# Designing a minibinder against a G39P N-terminal domain-containing protein

The target was the replicative helicase inhibitor G39P N-terminal domain-containing protein from Eubacteriales.

Target sequence: MESAAPQTPVQALEALQNAYSRFLDALPEARRASLGEAIGFFLRSDGNPKLGSLVDAFAEELPVHVEALKTRLAACPAEEADRLATQALELMLLYPRPKDGATEFSLAAFEGFAAPLLPFLAPARRAELAERYRALTPPRKMLPNQKKLWKALSGR

Starting binder sequence: PSVAEIMEKQFEEFLEFLKQRLPEEKYKYYEKELREAWKDIKKKAENHDKQHNSKEESKRFLRRFQVLLFILYLIITQ

This is the structural model for those sequences.
Amino acid sequence: MESAAPQTPVQALEALQNAYSRFLDALPEARRASLGEAIGFFLRSDGNPKLGSLVDAFAEELPVHVEALKTRLAACPAEEADRLATQALELMLLYPRPKDGATEFSLAAFEGFAAPLLPFLAPARRAELAERYRALTPPRKMLPNQKKLWKALSGR
Amino acid sequence: PSVAEIMEKQFEEFLEFLKQRLPEEKYKYYEKELREAWKDIKKKAENHDKQHNSKEESKRFLRRFQVLLFILYLIITQ
């Protein structure tokens, strides 16, 4: 089947939002897998089909959508690029933290995809997002990719 | 650094993350299971490093491992 590339920066943002939603929709089914199923999925090609779909969304689709958005933003006026990058980064970095820690860890794994979008932020926006990010993610509990991202946001 | 080295660091960080969030008995149970699985995962990563894989292929391999850790976390903490 032929897949159409987004034609506008807004369409690229919507495609990213939709891919992220599909990933989140798959999470409940992944929770039902056994340890053995998950490990077997990684070690062998004949895993749980639903886990395979989740891997494809994370490992293949989300990076593609982030790159497509980056490409469209590079052609935008700086103000538009800042505004649209902000919306993507709010989605990927500042999602409401659920009380259970599993979702927190899971979404932290995706925060690394945000790095290509950071150059499109105005300096004031980066500082604002860095403060909001730190408020949601205590520095002493940040994973390595979160620390790297936070440093990039804060201009360090 | 090699893919195997990166993954080993991520694996140890994952265990530390679980240790901070699980009761001690539950953590010790899963740590044992996960370290057994790591033996096979490490071999797969080392084999990947021995092959002439492109930088992009290595990034995909690492992303698949990150998804595994994510799924394991979901299973363990529910």

All structures and outcomes described here came from model predictions, and none from experiment.

## Helices 2 and 3 around target Phe42

Step 1 introduced I41W+K44Q into helix 2 of the binder, and predicted affinity decreased sharply. Binder Ile41 and Lys44 had both rested against target Phe42, with the lysine also touching target Leu43 and hydrogen-bonding to its backbone. Afterward, the binder could not be placed reliably on the target. Crowding by tryptophan or loss of the lysine's contacts may have been responsible.

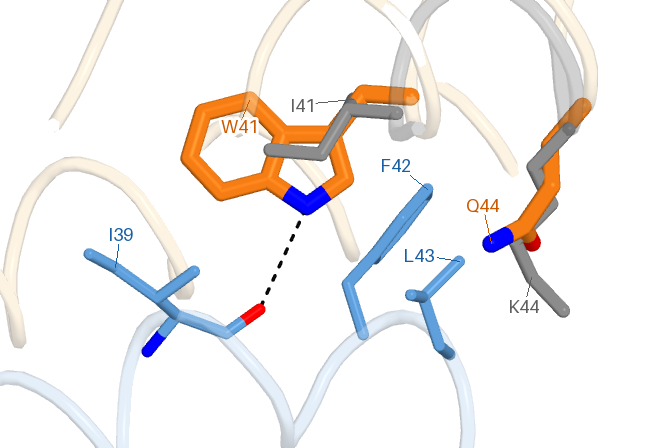
I41W+K44Q, with old side chains in gray, new ones in orange, and target Ile39, Phe42 and Leu43 in blue. Each close-up shows one of several predicted models, with close polar atoms joined by dashes; the description keeps to bonds found in a majority of the models.

Step 2 tried L68W on the starting sequence, and the calculation strongly disfavored it. Binder Leu68, in helix 3, had sat against target Ala38 and Phe42. With tryptophan there, no dependable complex emerged, suggesting that this hydrophobic site lacked room for an indole ring.

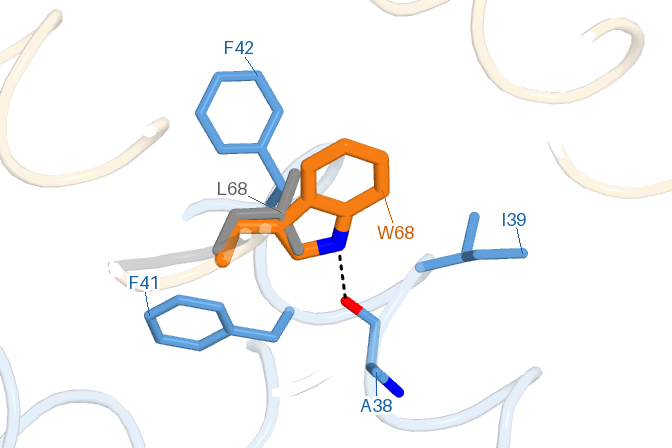
L68W beside target Ala38, Ile39, Phe41 and Phe42.

## Along helix 3

In step 3, V67A+F70L greatly increased predicted affinity and became the parent sequence for subsequent substitutions. Binder Val67 had contacted target Val55 and Phe58, while alanine kept only Val55. Binder Leu70 retained the phenylalanine's contacts with target Phe23 and Ser106, but exchanged Leu27 and Leu54 for Phe58, Phe105 and Ala109.

Elsewhere, binder Met7 eased away from target Phe42, and binder Tyr73 lost its hydrogen bond to the backbone of target Gly101. Smaller hydrophobic side chains may have let helix 3 settle more comfortably, although neither substitution was tested alone.

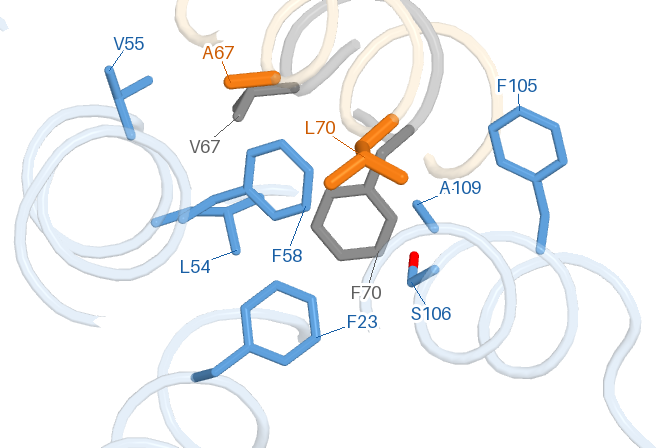
V67A+F70L among target Phe23, Leu54, Val55, Phe58, Phe105, Ser106 and Ala109.

R60H+L68W, in step 4, was heavily disfavored by the calculation. Binder Arg60 had lain against target Glu60, and binder Leu68 against target Ala38 and Phe42, but the variant had no trustworthy placement. Given step 2, tryptophan was a plausible cause, leaving the histidine's effect unknown.

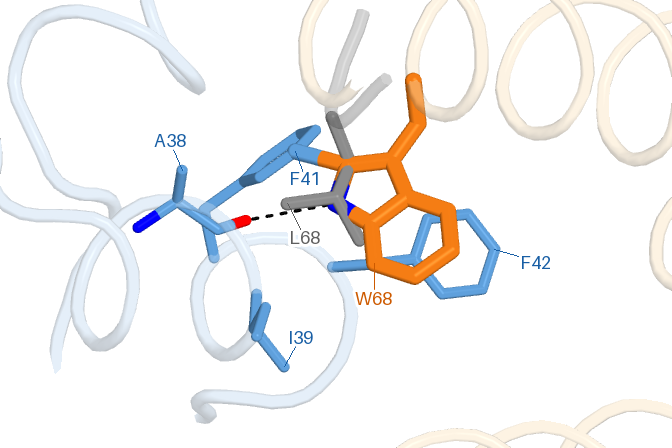
L68W from this pair, with target Ala38, Ile39, Phe41 and Phe42.

Step 5 combined M7H+A67L, and predicted affinity fell steeply. Binder Met7, in helix 1, had only grazed target Phe42, while binder Ala67 met target Val55. The new contacts could not be assigned with confidence. Leucine may have overfilled the space at position 67, though the histidine could also have contributed.

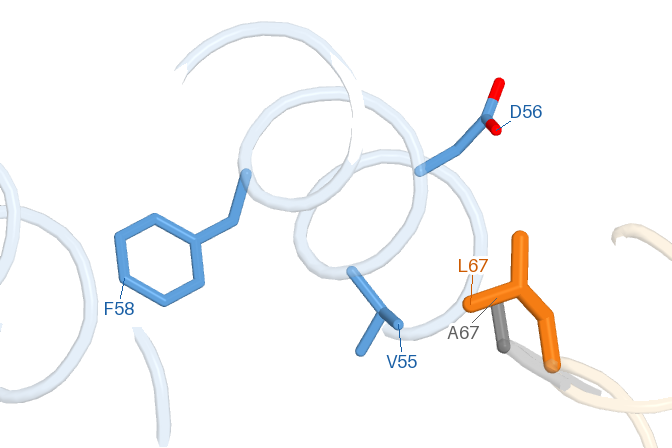
A67L near target Val55, Asp56 and Phe58.

With R64K in step 6, predicted affinity was essentially unchanged, and the parent sequence was kept. Binder Arg64 had leaned on target Phe42 and Val55, whereas lysine merely brushed those residues, Ala59 and Glu60. Close packing here seemed dispensable, at least while the side chain stayed long and positive.

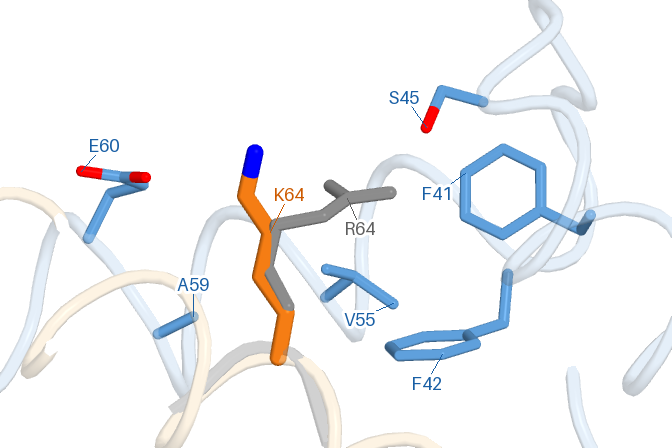
R64K with target Phe42, Val55, Ala59 and Glu60 among its neighbors.

## Charged positions on helices 1 and 3

Step 7 made K9M in helix 1, which the calculation strongly disfavored. Binder Lys9 had no consistent contact with the target, yet methionine left the whole binding arrangement uncertain. The contacts did not explain this result.

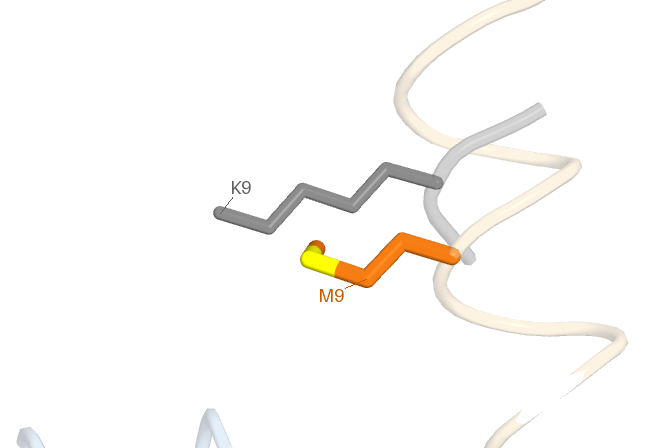
K9M, with no target residue near enough to be drawn.

Step 8, E8K, was neither favored nor disfavored by the calculation and was not carried forward. Neither glutamate nor lysine at binder position 8 engaged the target persistently, which probably explained why reversing the charge mattered so little.

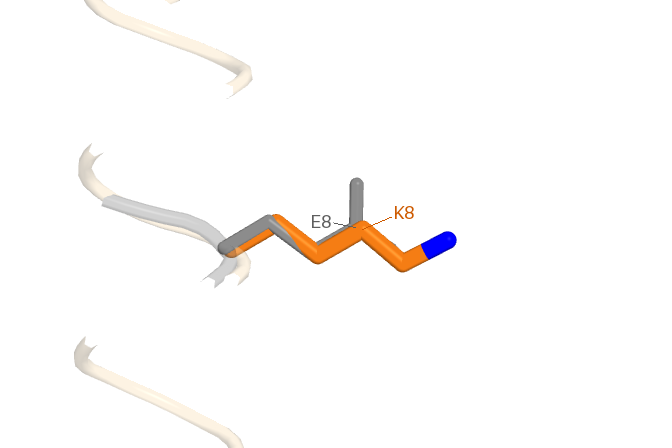
E8K, with no target residue within drawing range.

In step 9, R64D brought a large decrease in predicted affinity. The binder's arginine had contacted target Phe42 and Val55, but the aspartate variant gave no reliable complex. Since lysine had been tolerated, the likely difficulty was aspartate's short reach or its negative charge near target Glu60.

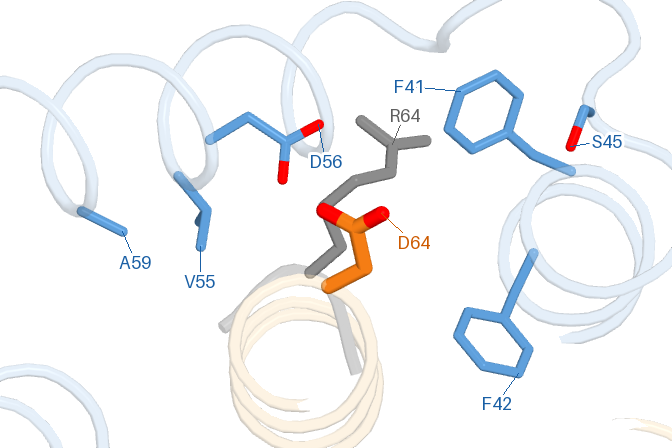
R64D alongside target Phe41, Phe42, Ser45, Val55, Asp56 and Ala59.

## Helix 1 opposite target Leu143

Step 10 introduced F17Q, and predicted affinity increased, making this the new parent sequence. Binder Phe17 had touched target Phe105 and Leu143, whereas glutamine lay against target Leu143 and Pro144. Binder Phe14, Leu70 and Tyr73 also lost their respective contacts with target Phe105, Ser106 and Gly101. A flexible polar side chain may have suited this junction of loop and helix better than a rigid ring, although no new hydrogen bond accounted for the gain.

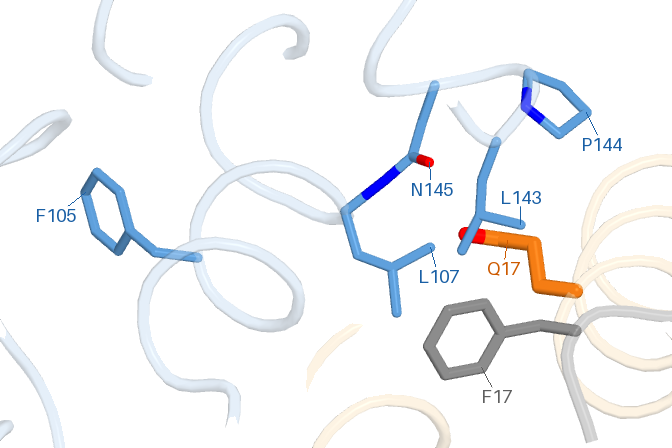
F17Q facing target Phe105, Leu107, Leu143, Pro144 and Asn145.

## Around target Phe42, Phe58 and Arg31

The calculation's response to I41L+Q66W, in step 11, was to disfavor it strongly. Binder Ile41 had contacted target Phe42, and binder Gln66 had contacted target Phe58. No convincing placement survived the change. Altered branching in helix 2 or added bulk in helix 3 could have disturbed the fit, and the two effects could not be separated.

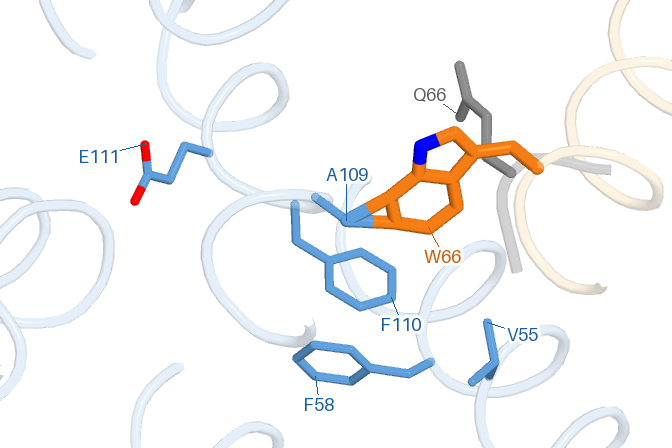
Q66W near target Val55, Phe58, Ala109, Phe110 and Glu111.

Step 12 placed L74P in helix 3, and predicted affinity dropped markedly. Binder Leu74 had reached target Arg31 and Glu104, while proline reached only Arg31. The binder shifted: its Phe14 and Tyr73 picked up target Phe105, but its Gln17 and Ala67 lost target Leu143 and Phe58, respectively. Proline lacks the backbone amide hydrogen used in helical hydrogen bonds, so it probably distorted the end of the helix.

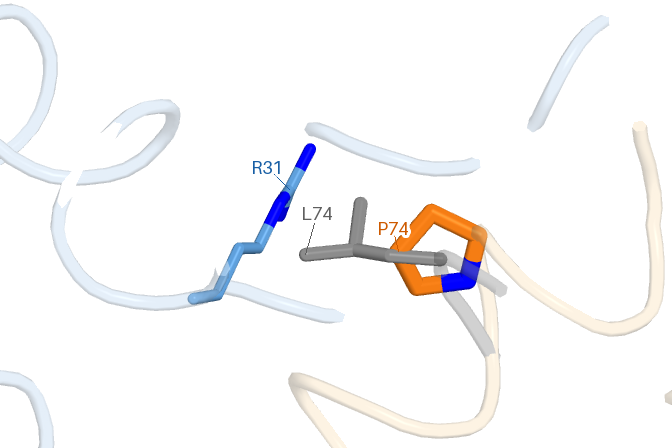
L74P beside target Arg31, with the old binder overlaid on the new pose.

A67Y followed in step 13 and was disfavored by a wide margin in the calculation. In the parent sequence, binder Ala67 touched target Val55 and Phe58, whereas tyrosine met target Phe23, Val55, Ala59 and Phe110. Binder Arg64 regained target Phe42, but binder Gln66 lost target Phe58 and binder Ile71 lost target Leu54. The ring may have gained its own contacts by displacing its neighbors, consistent with the preference for a small residue suggested by steps 3 and 5.

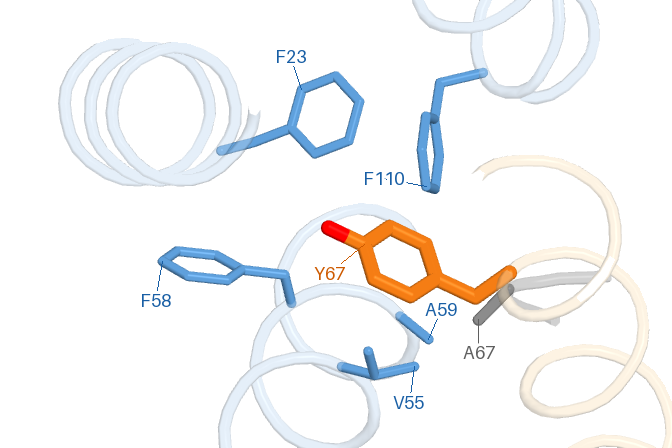
A67Y among target Phe23, Val55, Phe58, Ala59 and Phe110.

## The edges of the interface

Step 14 made Q17T+R21F in helix 1, and predicted affinity decreased. Binder Thr17 contacted target Phe105 in place of Leu143 and Pro144. Binder Arg21 had lightly touched target Thr103, Leu143 and Gln146, while phenylalanine found no lasting partner. Binder Leu70 gained target Ser106, and binder Tyr73 gained target Ala102 and Phe105. Withdrawal from the region around target Leu143 may have outweighed these additions, but neither substitution could be blamed individually.

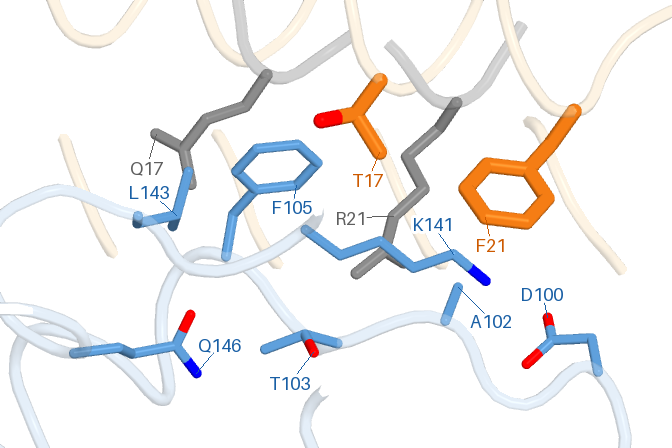
Q17T+R21F with nearby target residues including Thr103, Phe105, Leu143 and Gln146.

For Y30Q+I75T, in step 15, the decrease in predicted affinity was large. Binder Tyr30 in helix 2 and Ile75 in helix 3 had both covered target Leu35, with the isoleucine also meeting target Ala33. The variant's position on the target was unresolved. Together, the smaller, more polar side chains probably removed hydrophobic cover from this patch.

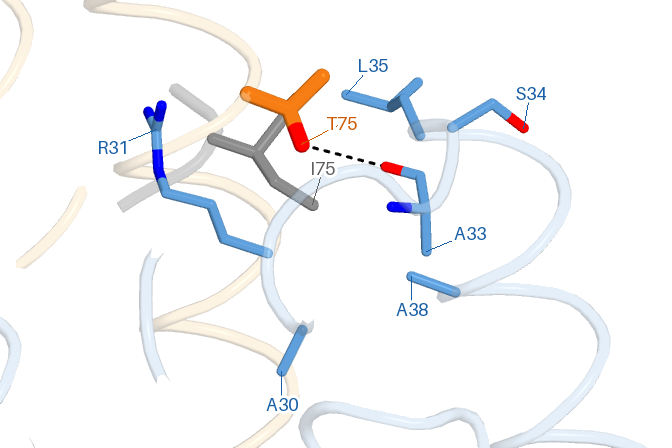
I75T near target Ala30, Arg31, Ala33, Ser34, Leu35 and Ala38.

Step 16, R60K, left predicted affinity about level, so the parent sequence stood. At binder position 60, arginine and lysine each lay against target Glu60 and formed a salt bridge with it. Either positive side chain appeared able to fill that role.

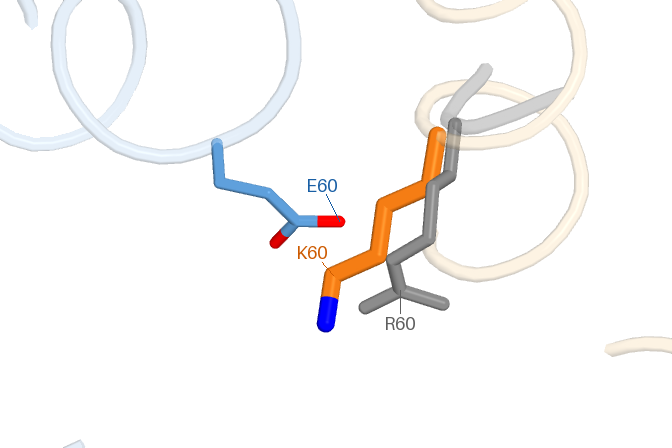
R60K opposite target Glu60.

## The whole interface

The best design carried F17Q+V67A+F70L, and its predicted affinity was far higher than that of the starting binder. Its interface was modelled with confidence.

Final binder sequence: PSVAEIMEKQFEEFLEQLKQRLPEEKYKYYEKELREAWKDIKKKAENHDKQHNSKEESKRFLRRFQALLLILYLIITQ

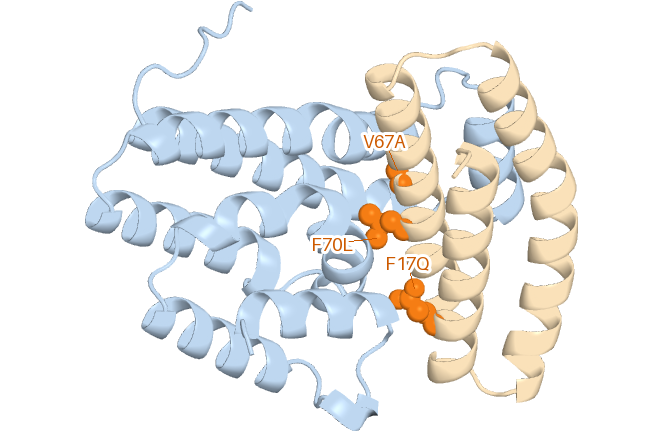
The final complex, with the target in pale blue, the binder in pale orange and the F17Q+V67A+F70L side chains as orange spheres.

The predictions favored a largely hydrophobic interface carried by helix 3 and supported by helix 2. Binder Ile41, Lys44, Phe61, Phe65 and Leu68 surrounded target Phe42. Binder Ala67, Leu70 and Ile71 covered the surface formed by target Phe23, Leu51, Leu54, Val55 and Phe58, where a small residue at 67 paired with leucine at 70 was preferred. Binder Tyr30, Leu72, Ile75 and Ile76 supplied nonpolar surface around target Leu35.

Toward the edges, the calculation favored glutamine at binder position 17 and accepted either arginine or lysine at 60 and 64. Binder Lys44 and Gln78 hydrogen-bonded to the backbones of target Leu43 and Arg31, respectively.

The predictions argued against large aromatic rings at binder positions 67 and 68, aspartate at 64, proline at 74 and, for unexplained reasons, methionine at 9. They also disfavored the paired changes that replaced binder Ile41 or Gln17, and making binder positions 30 and 75 smaller and more polar together.